# Redesigning a nanobody against a bacterial acylphosphatase

The starting design was a 117-residue nanobody set against a loop and the adjoining helix of a bacterial acylphosphatase.

Target sequence: MEMYQSHLIVSGRVQGVFYRASCQDVAVKYGLNGWVKNLSTGDVEVLVQGEKEQIEKLIEWCKKGPPNAKVSDVKIEWQEMSEEINGFSVR

Starting nanobody: QVQLVESGGGLVQAGDSLRLSCAASGRKVIFLIMGWFRQAPGKERERVASIRSANGSTDYADSVKGRFTISRDNAKRTLYLQMNTLKPEDTAVYYCAAEDYYNNEYWGQGTQVTVSS

Predicted starting complex, target first:
Amino acid sequence: MEMYQSHLIVSGRVQGVFYRASCQDVAVKYGLNGWVKNLSTGDVEVLVQGEKEQIEKLIEWCKKGPPNAKVSDVKIEWQEMSEEINGFSVR
Amino acid sequence: QVQLVESGGGLVQAGDSLRLSCAASGRKVIFLIMGWFRQAPGKERERVASIRSANGSTDYADSVKGRFTISRDNAKRTLYLQMNTLKPEDTAVYYCAAEDYYNNEYWGQGTQVTVSS
């Protein structure tokens, strides 16, 4: 089983809409590890580790976000695995 | 510090109604969004409903649309969830959550709702 890592920057009206909590729920549903946090720029940053197909499902969700979000862009950077993260946290 | 405290949970029969309350206490911060989440035994946490402070817009999970109503009382700094036509599958611990002006996230301790058939 090969593990992948992706780094996402989500832009738009994505803070103050429960984006982080909703992202965590989706990541846990797909068995993904990593974290999600708000940036001072107004963007949301995600680091996610897991099976590639499941990461791709999270990415597709990130393009929509929770119902009150208005996502304008998701910048995706696939990376080499860093240190393995246990669980998916909100930072 | 800010605390969210849920109340109003309990044991009811299918078809009954319950109203959950979530009181905010401690330091007075502006919440941008408030909501209810739930987690049943052996299941993943799910969003139930949310309400935005600025325009009062609401959103509901498909499983509760038409049965649950989220509302707030600004004077009392209290969030409500009116749950009508309860079903056994609504059995869960219900959590109040909020995000403030600085994007801090707050969670209550949860209140148990059990719906017997």

Residues are numbered sequentially along each chain, without an antibody scheme. All structures and outcomes here are predictions from modelled interfaces, not measurements.

The nanobody's Ile33, Phe37, Ser50, Ala97 and Glu99 surrounded the target's Phe18, and Glu99 also formed a salt bridge with the target's Arg20. In the framework, Arg45 paired with Asp25 on the target's helix, while CDR2 lay beside the target's Pro67 and Asn68.

Each variant was made from the best design so far, the incumbent, and compared with it.

## Arg52 to Asp

In CDR2, Arg52 hydrogen-bonded to the target's Gly16 backbone and touched its Asn68, while sitting near its positively charged Arg13. With Asp here, the design ranked better and became the incumbent.

Asp52 gave up the old contacts and formed a salt bridge with Arg13. Turning repulsion into attraction probably outweighed the loss.

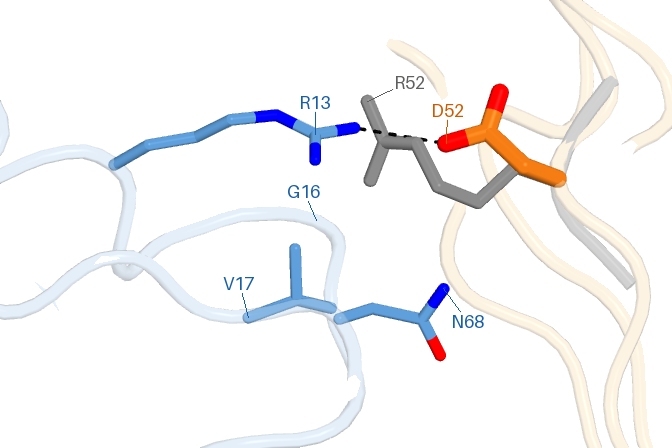
Arg52 to Asp beside the target's Arg13, Gly16 and Asn68, with the old side chain gray, the new one orange and target residues blue. Throughout, dashed lines are the polar contacts of just the one model drawn; the discussion ignores those that don't recur across predictions.

## Asp52 to Leu and Asn103 to Ser

This variant replaced the new partner of the target's Arg13, along with CDR3's Asn103, which touched the target's Asn38 and made a backbone hydrogen bond to its Arg20. The modelled interaction became much stronger, and both replacements were carried forward.

Leu52 traded the salt bridge for contact with Asn68. Ser103 kept the old contacts and added a hydrogen bond to Asn38. Nonpolar packing, a well-placed hydroxyl or both could explain the gain.

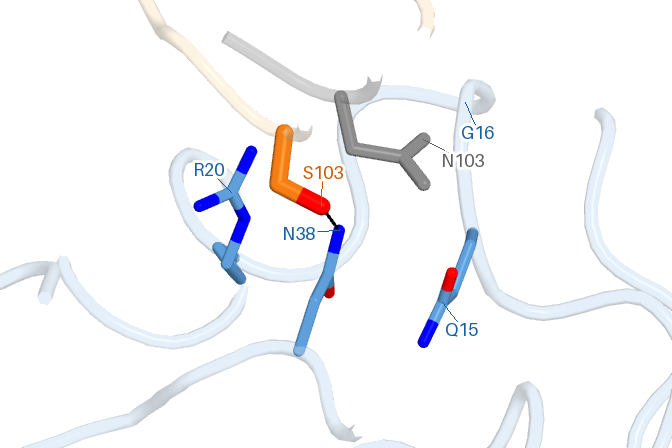
Asn103 to Ser, with the target's Gln15, Gly16, Arg20 and Asn38.

## Ala98 to Leu and Glu99 to Val

Within CDR3, Ala98 only grazed the target's Phe18. Glu99 lay against that ring, hydrogen-bonded to the target's backbone at Gly16 and Phe18, and paired with its Arg20. The variant ranked far worse.

It could not be placed reliably on the target. Valine cannot make glutamate's polar side-chain contacts, a plausible cause, though Leu98 may have contributed.

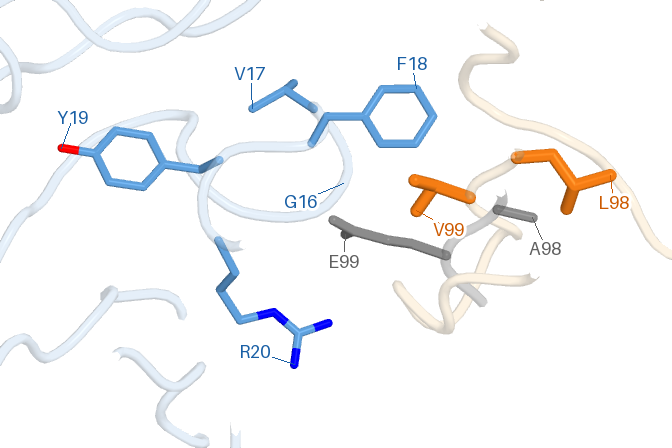
Glu99 to Val and Ala98 to Leu beside target residues Gly16 through Arg20.

## Ser50 to Val and Asp59 to Glu

Ser50 in CDR2 touched the target's Phe18 and hydrogen-bonded to its Asn68, while Asp59 rested on its Pro67. Replacing both was computed to be strongly unfavorable.

The new residues still reached Phe18 and Pro67, but the bond from position 50 was gone. The nanobody's Arg47 gained hydrogen bonds to the target's Val17 backbone and Asn68, while its Trp107 left the target's Ala21. The larger side chains may have shifted the fit.

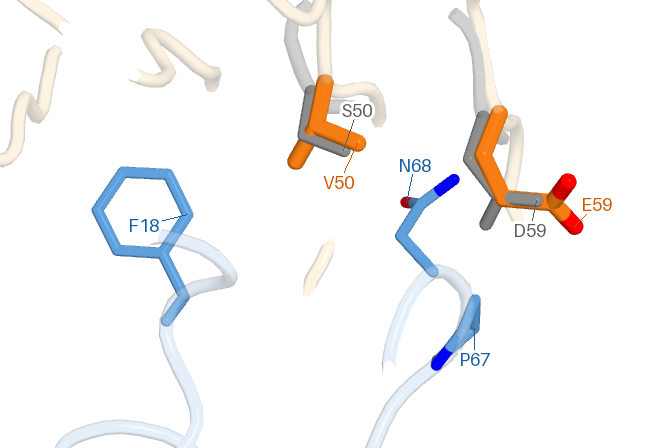
Ser50 to Val and Asp59 to Glu, with the target's Phe18, Pro67 and Asn68.

## Glu99 to Val

Here Glu99, the partner of the target's Arg20 and loop backbone, was replaced alone. The design ranked far below the incumbent.

Again no dependable binding arrangement emerged, so this replacement was damaging without Leu98. A carboxylate that both pairs with arginine and accepts backbone hydrogen bonds probably anchors the loop.

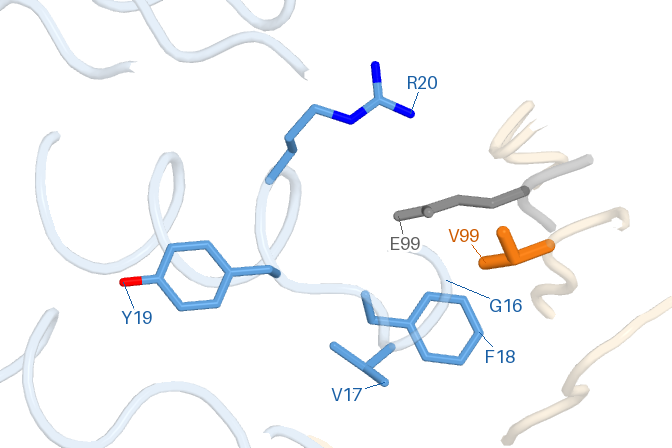
Glu99 to Val beside target residues Gly16 through Arg20.

## Ser50 to Asn and Ala97 to Met

Ser50 and CDR3's Ala97 both bordered the target's Phe18, with the serine also bonded to its Asn68. The modelled interaction became much weaker.

The complex was too uncertain to interpret. Enlarging these small residues may have left too little room for the ring.

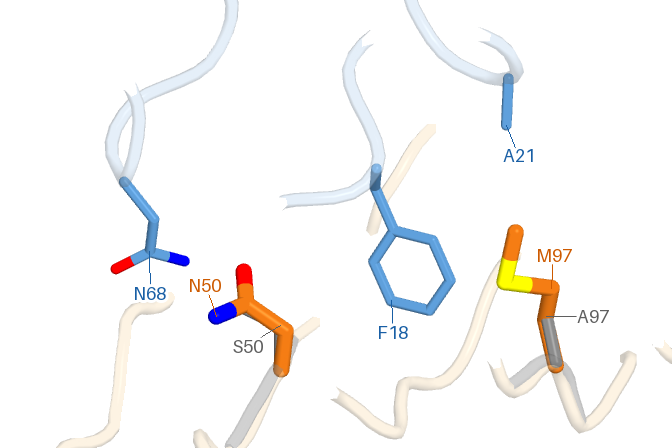
Ser50 to Asn and Ala97 to Met, laid onto the incumbent's pose, with the target's Phe18, Ala21 and Asn68.

## Leu52 to Val and Ala98 to Trp

Leu52 leaned on the target's Asn68, and Ala98 had only marginal contact with its Phe18. This pair ranked far worse.

The shorter Val52 scarcely reached Asn68, and Trp98 gained nothing despite its size. The nanobody's Glu99 stopped packing against Phe18, and its Trp107 lost the target's Ala21. Lost reach or a distorted CDR3 could be responsible.

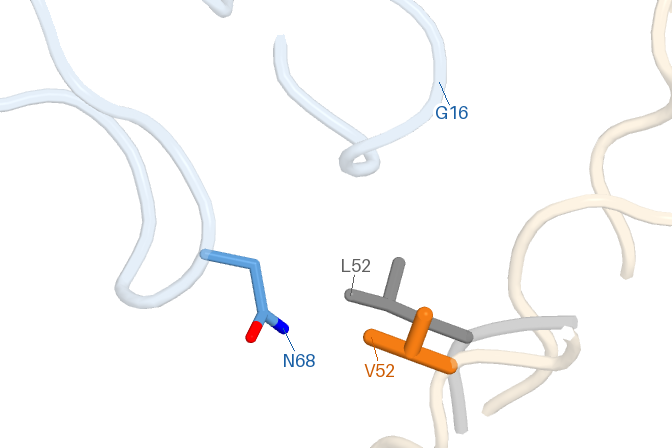
Leu52 to Val, with the target's Gly16 and Asn68.

## Met34 to Tyr and Glu105 to Phe

CDR1's Met34 brushed the target's Phe18, and CDR3's Glu105 lightly touched its Arg20, Ala21 and Val90. The aromatic pair was computed to be highly unfavorable.

Tyr34 remained peripheral, while Phe105 met Phe18 and Ala21, and the nanobody's Trp107 lost Ala21. Phe105 may have displaced the tryptophan, although other variants lost that contact too. Position 34 usually faces a nanobody's core, where tyrosine might fit poorly.

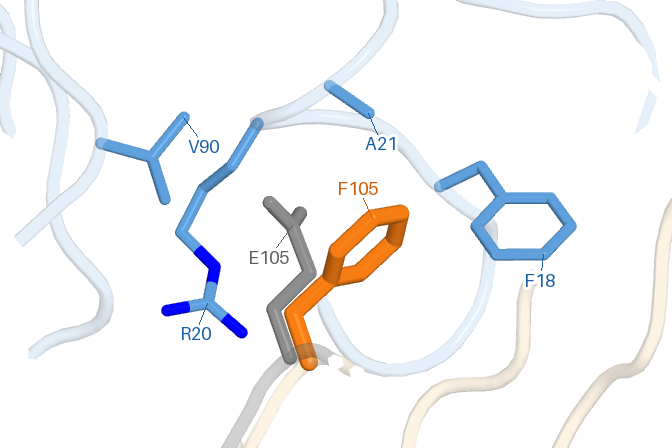
Glu105 to Phe, with the target's Phe18, Arg20, Ala21 and Val90.

## Asp59 to Met

Asp59, which rested against the target's Pro67, was the only residue replaced. The modelled interaction weakened sharply.

Met59 touched both Pro67 and Asn68, but the nanobody's Ser50 lost its bond to Asn68, and its Trp107 lost the target's Ala21. The longer side chain probably disturbed its neighbors, costing more than the added contact was worth.

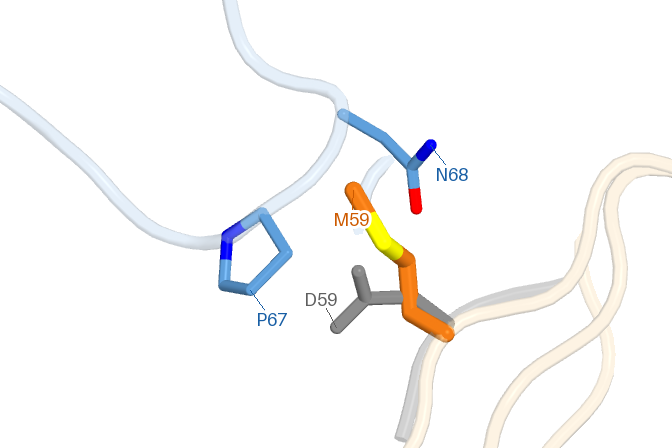
Asp59 to Met, with the target's Pro67 and Asn68.

## Ile33 to Pro and Glu99 to Ile

Ile33 in CDR1 covered the target's Gly16, Val17 and Phe18, while Glu99 held that loop and its Arg20. The variant ranked far worse.

No trustworthy complex was predicted. Isoleucine, like valine, lacks the carboxylate, and proline may also have bent CDR1.

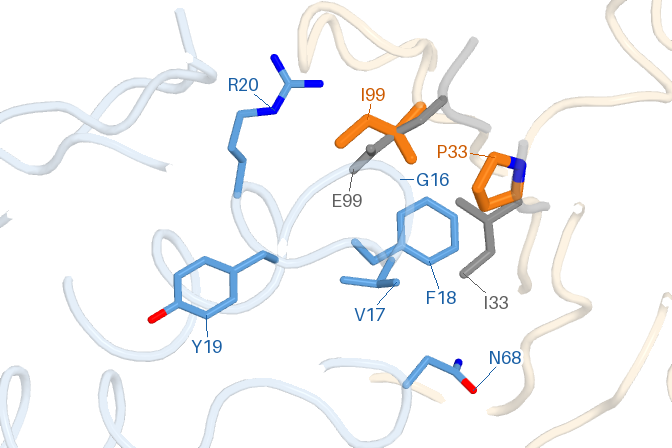
Glu99 to Ile and Ile33 to Pro, laid onto the incumbent's pose, with the target's Gly16 through Arg20 and Asn68.

## Asn104 to Val and Glu105 to Asp

Both CDR3 residues skimmed the target's Arg20, and Glu105 also brushed its Ala21 and Val90. Together, the replacements ranked worse.

Contacts remained faint, with Asp105 no longer reaching Ala21. Such small differences do not clearly explain the decline.

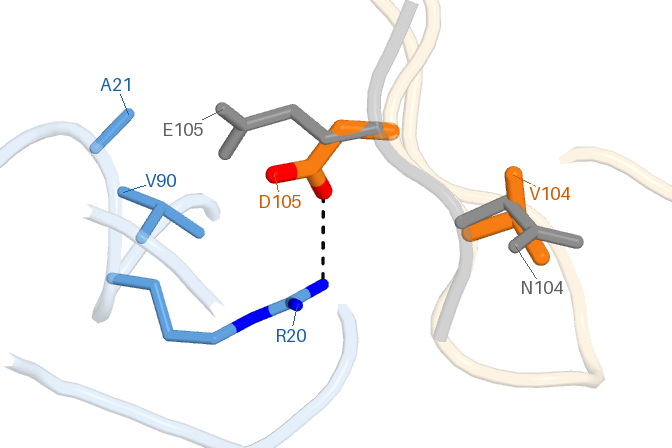
Glu105 to Asp and Asn104 to Val, with the target's Arg20, Ala21 and Val90.

## Ser50 to Lys and Ser103 to Gly

Ser50 contacted the target's Phe18 and Asn68, while Ser103 hydrogen-bonded to its Arg20 and Asn38. The change was computed to be strongly unfavorable.

The nanobody's placement became uncertain. Lysine may have forced bulk and charge against Phe18, while glycine removed a hydroxyl and perhaps loosened CDR3.

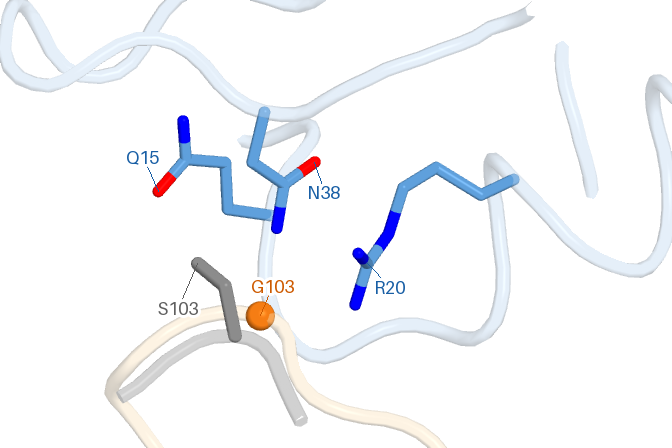
Ser103 to Gly, laid onto the incumbent's pose, with the target's Gln15, Arg20 and Asn38.

## Ala97 to Tyr and Glu99 to Pro

Both residues flanked the target's Phe18, with Glu99 also bonding to the target's backbone and Arg20. The modelled interaction got far weaker.

No convincing arrangement was found. Losing the carboxylate might suffice, so the effects of tyrosine's bulk and proline's rigidity remain unclear.

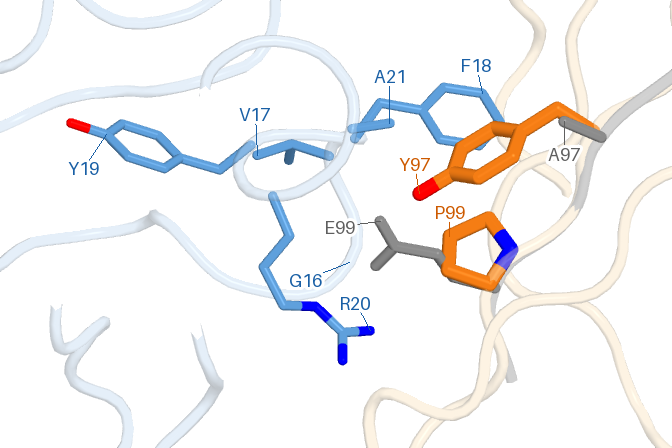
Glu99 to Pro and Ala97 to Tyr, laid onto the incumbent's pose, with target residues Gly16 through Ala21.

## Ile33 to Met and Met34 to Ile

These CDR1 neighbors swapped identities: Ile33 had spanned the target's Gly16 through Phe18, and Met34 had just grazed that ring. The swap ranked far below the incumbent.

It yielded no reliable complex. Since both residues stayed hydrophobic, shape probably mattered, either at the interface or within the nanobody.

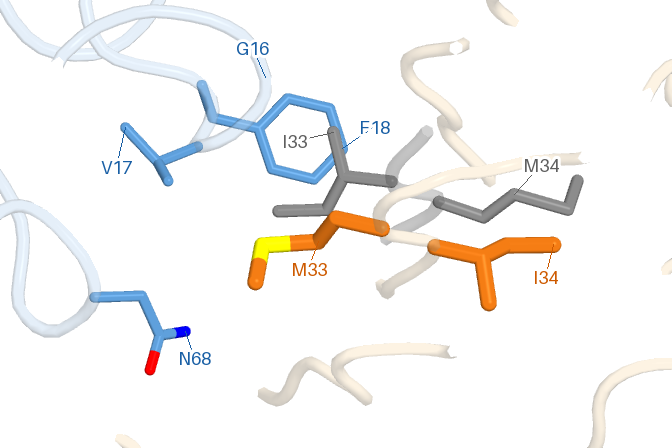
Ile33 to Met and Met34 to Ile, with the target's Gly16, Val17, Phe18 and Asn68.

## Leu32 to Phe and Leu52 to Ile

CDR1's Leu32 sat against the target's Gly16, and Leu52 against its Asn68. The pair was computed to be very unfavorable.

Both contacts survived, and the nanobody's Ser103 gained a hydrogen bond to the target's Gln15. However, its Ile33, Ser50 and Ser103 stopped packing against the target's Gly16, Phe18 and Asn38, respectively. The new shapes may have nudged the whole interface.

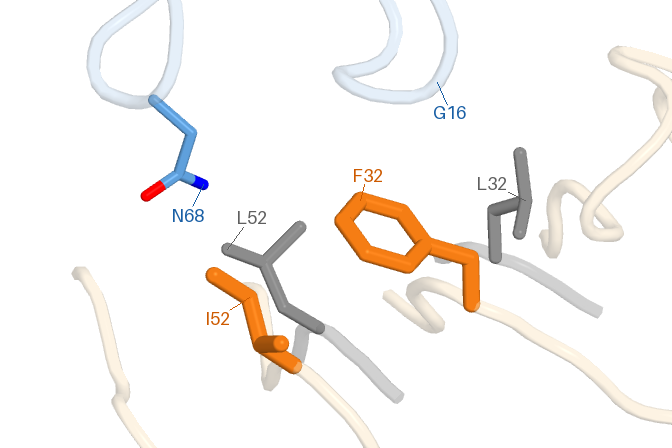
Leu32 to Phe and Leu52 to Ile, with the target's Gly16 and Asn68.

## Ser50 to Ala and Glu105 to Leu

Ser50 touched the target's Phe18 and bonded to its Asn68, while Glu105 made only glancing contact with its Arg20, Ala21 and Val90. This variant ranked better and became the incumbent.

Ala50 stayed against Phe18, and Leu105 settled against Phe18 and the target's Val90. The nanobody's Asp59 took over hydrogen bonding to Asn68, and its Arg47 gained contact with Phe18 and a bond to the target's Val17 backbone. Its Glu99 lost the bond to Phe18's backbone. More nonpolar surroundings for the ring plausibly helped, but neither replacement was tested alone.

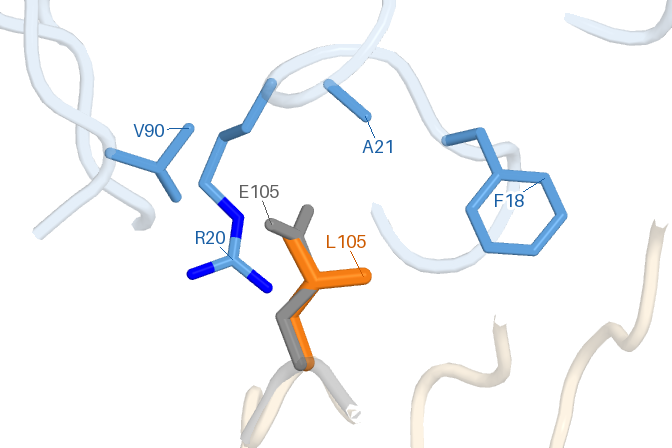
Glu105 to Leu, with the target's Phe18, Arg20, Ala21 and Val90.

## What this target wants from a binder

The best design carried Ser50 to Ala, Arg52 to Leu, Asn103 to Ser and Glu105 to Leu. It ranked far better than the start, with a confidently predicted interface.

Final nanobody: QVQLVESGGGLVQAGDSLRLSCAASGRKVIFLIMGWFRQAPGKERERVAAILSANGSTDYADSVKGRFTISRDNAKRTLYLQMNTLKPEDTAVYYCAAEDYYSNLYWGQGTQVTVSS

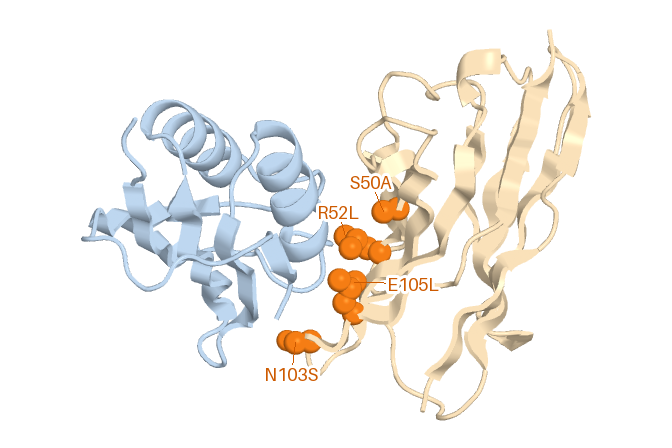
The final complex, with the target pale blue, the nanobody pale orange and side chains that differ from the start as orange spheres.

The predictions favor a snug, mostly nonpolar pocket around the target's Phe18, built from the nanobody's Ile33, Phe37, Leu105 and small alanines at 50 and 97. They also favor keeping Glu99, which engages the target's Arg20 and Gly16 backbone. Every variant lacking it ranked far worse.

Around that center, the favored binder has Leu32 against the target's Gly16, Leu52 against its Asn68, a short Asp59 beside its Pro67 and Asn68, and Ser103 bonded to its Asn38. Framework residues Glu44, Arg45, Arg47 and Trp107 meet the target's helix, though none was varied.

The predictions argue against arginine at 52, near the target's Arg13, and methionine at 59. Larger residues at 50, 97 and 98 also appear best avoided, although that evidence comes only from paired replacements.